Editing a nanobody against a phage tail assembly protein

The target is a phage tail assembly protein from Chromobacterium, possibly a single domain of it: MAVKEYQLSAPIEAHGETLTVLSLSQPTNRQVQEIGMLPYRVSDDGTPQPLPQWCARYIAKSASIPPSSVDQIALHDFNELCWAMVGFFMKPESKP

The starting nanobody, numbered sequentially along its chain: QVQLVESGGGSVQAGGSLRLSCAASGKTSSIFILGWFRQAPGKEREGVAALYPKIGSEYYADSVKGRFTVSLDNAKNTVYLQMNSLKPEDTALYYCAATLKYSRRGFAPETYSYWGQGTQVTVSA

This is the structural model for those sequences.
Amino acid sequence: MAVKEYQLSAPIEAHGETLTVLSLSQPTNRQVQEIGMLPYRVSDDGTPQPLPQWCARYIAKSASIPPSSVDQIALHDFNELCWAMVGFFMKPESKP
Amino acid sequence: QVQLVESGGGSVQAGGSLRLSCAASGKTSSIFILGWFRQAPGKEREGVAALYPKIGSEYYADSVKGRFTVSLDNAKNTVYLQMNSLKPEDTALYYCAATLKYSRRGFAPETYSYWGQGTQVTVSA
């Protein structure tokens, strides 16, 4: 399983602990099905766009933190974490 | 519209290092993938490295993995290719490329809409 560490710019409270780093695991197919929506859509011009309400659910599952803890994340960290969730779905092919 | 200008090519002996630069201008905030490609005489253009700036991910062809590093300076809108431990087989014309569209195929030249003019890298035995 791919795990990526993310250093928060400000601490959050989760599970009674103060966290400064999130460990982000790749979502499983089951988790994707449980959420029922991908964390992004593709615009008419082909540009991917994160869907923040869905990204928040992915962040909670990926970092194993409650949704209330996701609400504490600083806005610029949240933006970067949304793109990290989208990135799990966008692995390039190893060869052209 | 995006314009790309490469620089930093030159001649070096095997084992040496070079750093290529690619200055981007135009709608640079809309770039989704930045790629480095190379083409040796008589060969097809091949992907070397791909950077997905918004995702924060970079990917490398197996032949250069561990030796080449791609990076981006957002303030200067410049992508770099640091090439270490160069081999004669790295000799090629190197191209910077960009696209505004999502694709999993970052090493495919057809993914990219904007191309630089190329900068020559020559590695002597």

All structures and binding changes here are computed predictions, not experimental observations.

1. Y52G/I55Y/A108I alters two CDR2 residues and one in CDR3, whose contacts are unknown because the starting nanobody cannot be placed reliably on the target. Is this design worse at binding than the start? Prediction: yes, worse. It has no reliable placement either, so contacts offer no explanation, and the start remains the running best.

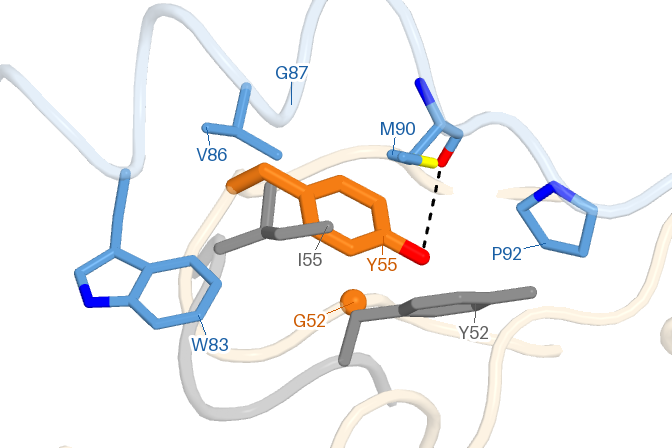
Binder edits I55Y and Y52G with target W83, V86, G87, M90 and P92; in close-ups, old side chains are gray, new ones orange and target residues blue. The close-ups each come from a single predicted structure, whose polar contacts are dashed; the discussion ignores those that don't recur across predictions.

2. F107L replaces a CDR3 phenylalanine, also without known contacts. Would the nanobody bind better or worse? Prediction: neither, it should be similar. L107 rests against the target's terminal P96, but with no clear gain the edit is left behind.

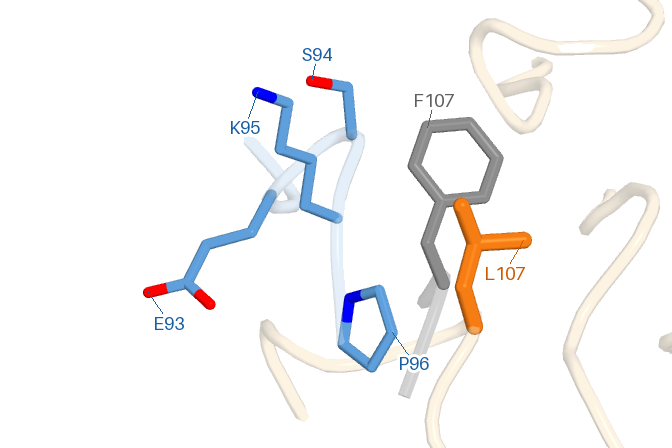
F107L with target E93, S94, K95 and P96.

3. Y59P swaps a CDR2 tyrosine, its partners likewise unknown, for proline. Does this weaken or strengthen the grip? Prediction: it strengthens it. The nanobody now has a credible placement, with P59 grazing target P92, E93 and S94. Such light contact explains little, though proline may help by restricting the backbone. This becomes the running best.

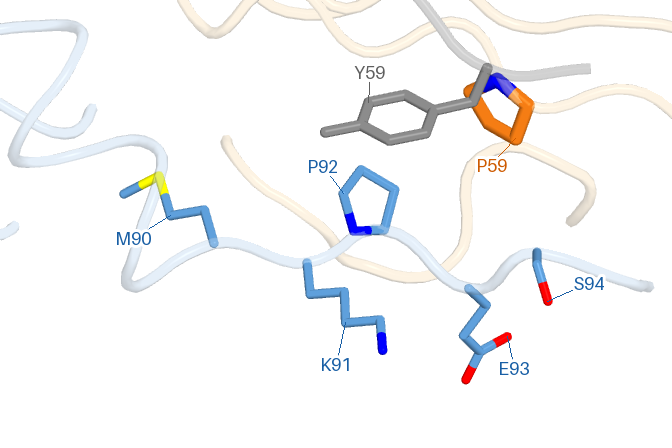
Y59P with target M90 through S94.

4. Y102V shrinks a CDR3 residue that lies against target P48 and M90 and makes a backbone-to-backbone hydrogen bond with G46. Is the variant worse at binding than the running best? Prediction: yes, far worse. The model can no longer place it reliably. Valine is probably too short to span the target's proline and methionine, and the edit is dropped.

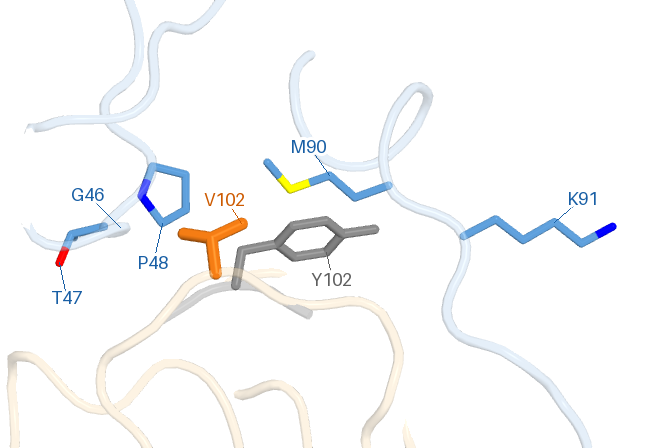
Y102V, laid onto the earlier design's pose, with target G46, T47, P48, M90 and K91.

5. Y52E puts an acid in CDR2 where tyrosine leans on target P92. Would binding be better or worse? Prediction: much worse. No dependable binding position remains. Aromatic rings stack well against proline, and a flexible, charged glutamate is likely a poor substitute. Y52 stays.

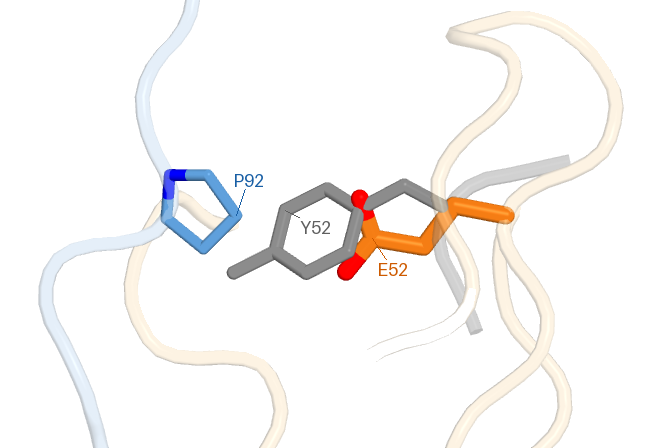
Y52E with target P92.

6. F32G removes a CDR1 side chain that contacts target P48 and W83. Does the grip weaken or strengthen? Prediction: it weakens sharply. The placement becomes uncertain again. Glycine presumably leaves a gap between these nonpolar target residues and may loosen the loop, so F32 is retained.

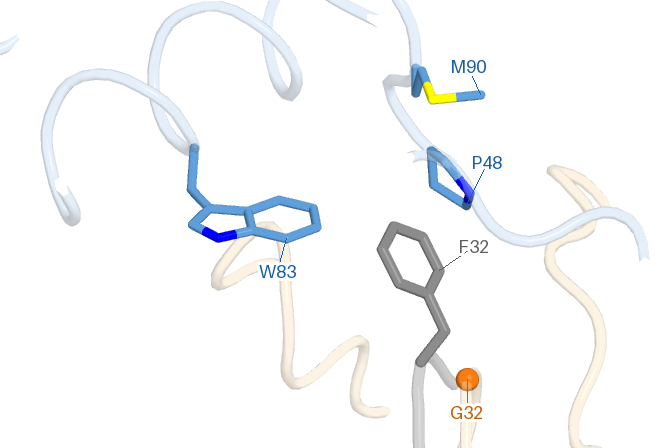
F32G with target P48, W83 and M90.

7. I55F enlarges a CDR2 residue touching target G87, M90 and P92. Is this design worse at binding than the running best? Prediction: no, it's better. F55 keeps G87 and M90, gives up P92 and reaches W83 and V86 on the target's helix, while its backbone hydrogen-bonds to K4. Binder Y102 also moves its backbone bond from target G46 to T47. The broad ring probably covers this hydrophobic patch more fully, and the edit is carried forward.

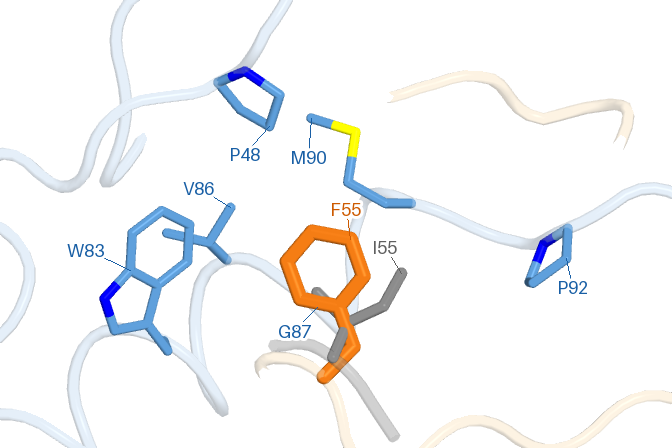
I55F with target P48, W83, V86, G87, M90 and P92.

8. F32I/F55L/G56D changes the ring touching target T47, P48 and W83, the ring on the helix, and a CDR2 glycine that brushes target K4. Would the nanobody bind better or worse? Prediction: far worse. It has no trustworthy placement and is set aside. Smaller aliphatic side chains may underfill the patch, or aspartate may strain the loop; the effects cannot be separated.

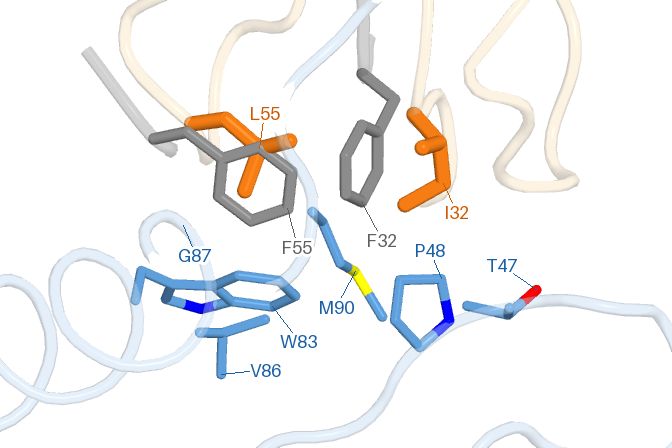
F55L and F32I with target T47, P48, W83, V86, G87 and M90.

9. Y52R/Y102K/F107W replaces the tyrosine on target P92, the tyrosine on T47, P48 and M90, and the phenylalanine along S94, K95 and P96. Is the grip weakened or strengthened? Prediction: greatly weakened. The model finds no convincing arrangement. Positive charges on largely nonpolar contacts are a plausible cause, although no single edit can be blamed. None is kept.

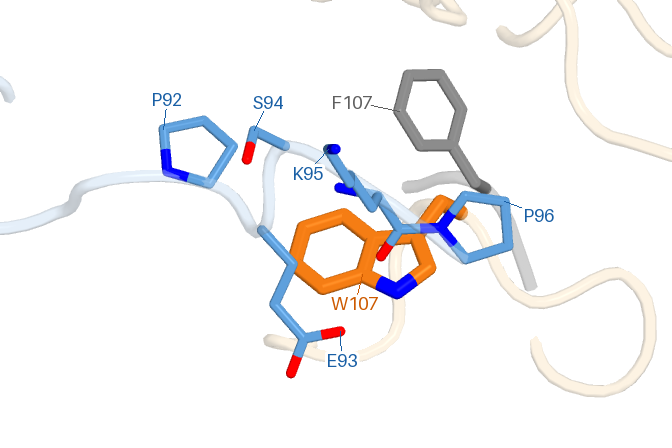
F107W, laid onto the earlier design's pose, with target P92 through P96.

10. S57G/R105L/F107L alters a CDR2 serine that skims target P92, a CDR3 arginine against E93, and the phenylalanine along S94 to P96. Is this variant worse at binding than the running best? Prediction: yes, by a wide margin. G57 and L105 keep their predecessors' partners, but L107 misses K95 and binder F55 loses its bond to target K4. Removing a positive charge beside E93 or making CDR2 more flexible might contribute. All three edits are discarded.

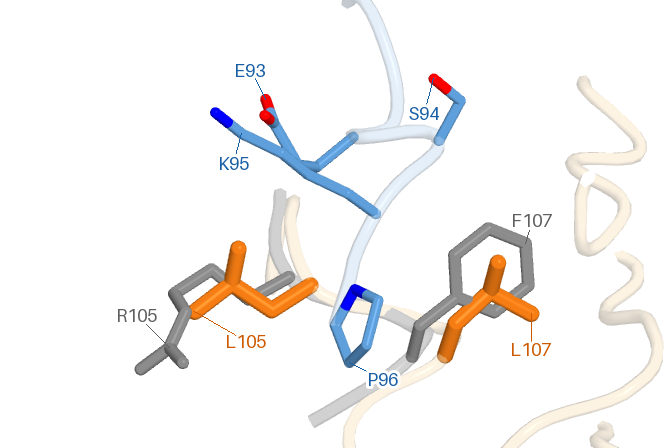
F107L and R105L with target E93 through P96.

11. Y52F removes only the hydroxyl from the ring on target P92. Would binding be better or worse? Prediction: far worse. F52 still meets P92, but binder F32 loses contact with target T47 and binder Y102 loses its hydrogen bond there, while binder G56 gains one to target K4. The hydroxyl may help organize the loops, though these contacts hardly explain so large a drop. Tyrosine stays.

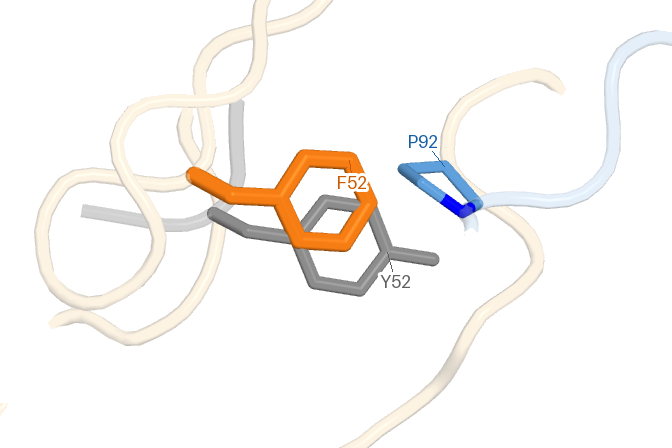
Y52F with target P92.

12. S57Y puts a large ring where serine only skims target P92. Does it weaken or strengthen the grip? Prediction: neither, the grip is essentially unchanged. Y57 lies along target G87, K91 and P92 and hydrogen-bonds to the G87 backbone. Meanwhile, binder Y102 trades its hold on target T47 for a bond to the M90 backbone, and binder R105 leaves target E93. Gains and losses may cancel, and the running best stands.

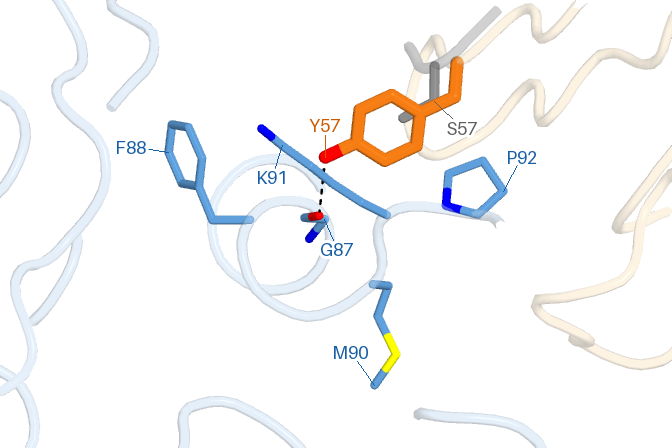
S57Y with target G87, F88, M90, K91 and P92.

13. S57Y/R105Y/S113D combines that substitution with CDR3 edits to the arginine against target E93 and a serine with no steady target contact. Is this design worse at binding than the running best? Prediction: no, better. Y57 makes the same contacts as in design 12, and binder Y102 bonds to the target's M90 backbone while keeping T47. Y105 only brushes E93, and D113 has no lasting partner. Since S57Y alone is neutral, the gain seems to need at least one of the other edits, for reasons the contacts leave unclear. All three carry forward.

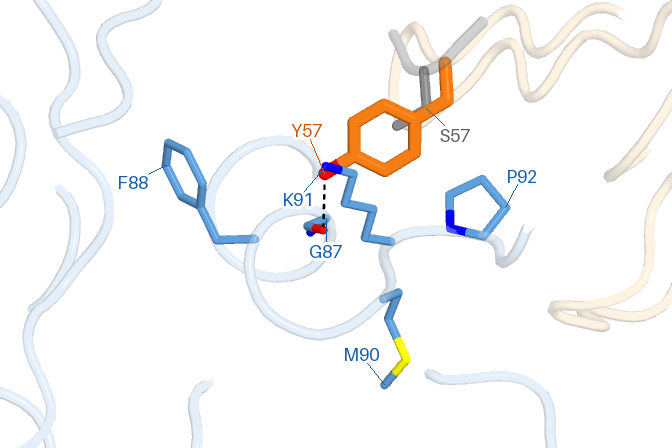
S57Y, as part of the triple edit, with target G87, F88, M90, K91 and P92.

14. F107N makes a polar residue of the phenylalanine, which now touches target K95. Would the nanobody bind better or worse? Prediction: better. N107 contacts S94 and hydrogen-bonds to the K95 backbone, while binder Y105 gains S94 and K95, and binder A108 gains K95. A small amide probably suits this polar tail, offering a bond that phenylalanine and leucine side chains cannot. This is the new running best.

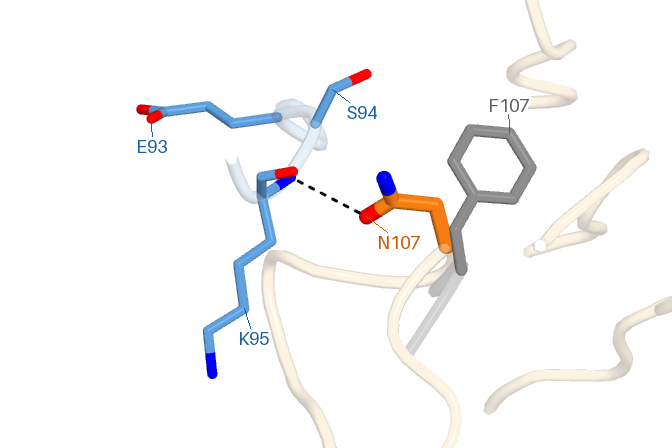
F107N with target E93, S94 and K95.

15. R104S shortens a CDR3 arginine that lies against target E93, forming a salt bridge and a backbone-to-backbone hydrogen bond with it. Does the grip weaken or strengthen? Prediction: it weakens greatly. S104 keeps only the backbone bond, and the nanobody shifts, losing contacts at binder P59, Y102 and Y105. The charge pair likely anchors CDR3, so arginine is retained.

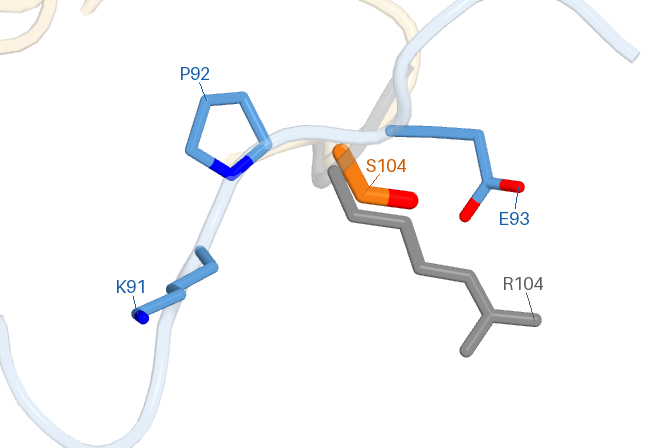
R104S with target K91, P92 and E93.

16. K101V replaces a CDR3 lysine resting against target D45. Is the variant worse at binding than the running best? Prediction: yes, worse. V101 still touches D45, but probably forfeits the attraction between opposite charges, which can operate without a salt bridge. The edit is not kept.

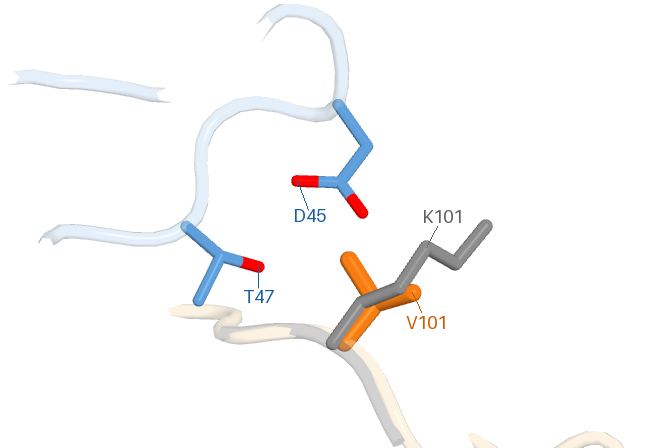
K101V with target D45 and T47.

17. G106Y adds a ring at a CDR3 glycine in faint contact with target E93. Would binding be better or worse? Prediction: neither, it should be similar. Y106 contacts and hydrogen-bonds to both E93 and S94, but binder Y102 loses its bond to target M90, and binder A108 slips off target K95. These changes may offset each other, and glycine stays.

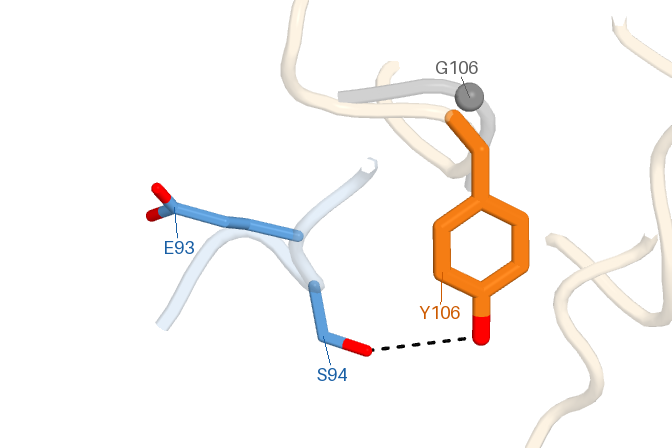
G106Y with target E93 and S94.

18. F55Y adds a hydroxyl to the ring covering target W83, V86, G87 and M90. Does this weaken or strengthen the grip? Prediction: it weakens it severely. Y55 keeps those contacts and hydrogen-bonds to the target's P48 backbone, but binder F32 loses P48. The hydroxyl may crowd F32 or be costly to bury in this nonpolar patch. Phenylalanine stays.

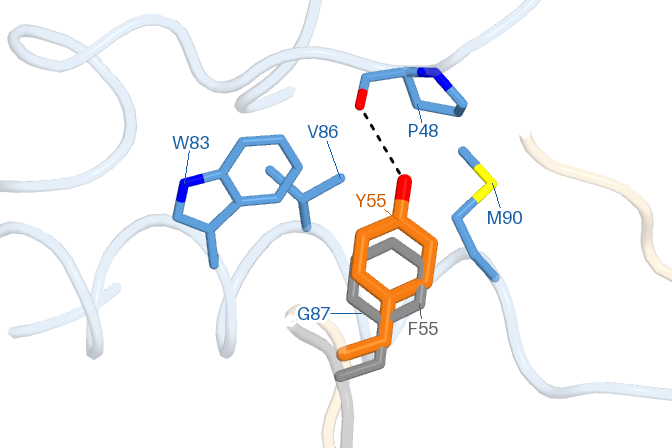
F55Y with target P48, W83, V86, G87 and M90.

The best overall is design 14, carrying I55F/S57Y/Y59P/R105Y/F107N/S113D. It has a confidently modelled interface and is predicted to bind far better than the start: QVQLVESGGGSVQAGGSLRLSCAASGKTSSIFILGWFRQAPGKEREGVAALYPKFGYEPYADSVKGRFTVSLDNAKNTVYLQMNSLKPEDTALYYCAATLKYSRYGNAPETYDYWGQGTQVTVSA

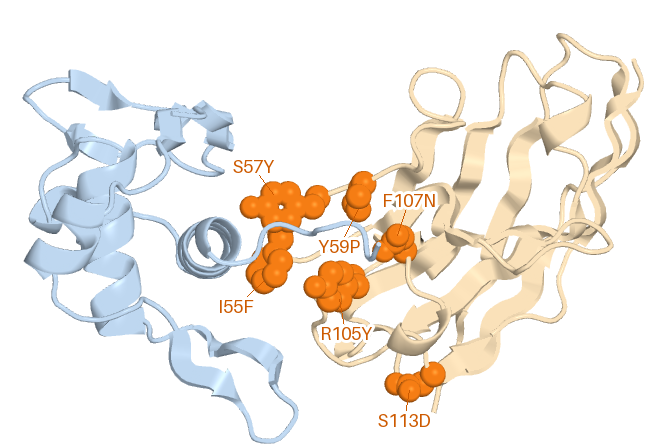
The final complex, with the target pale blue, the binder pale orange and side chains that differ from the start as orange spheres.

For this target, the predictions favor aromatic rings over the nonpolar surface formed by P48, W83, V86, G87 and M90. Binder F32, F55 and Y102 cover it, while binder Y52, Y57 and P59 gather around target P92. The precise ring matters: position 52 does best with tyrosine and position 55 with phenylalanine.

Around that core, the predictions favor complementary charges and polar groups: binder K101 near target D45, R104 paired with target E93, and a small amide at 107 bonding to the backbone of target K95, which also forms a salt bridge with binder E110.

The changes to avoid are shrinking the core rings, replacing them with charged residues, and removing the positive charges at 101 and 104. Extra contacts alone need not raise predicted affinity: tyrosines added singly at 55, 57 and 106 each make new hydrogen bonds, yet each costs contacts elsewhere and brings no gain.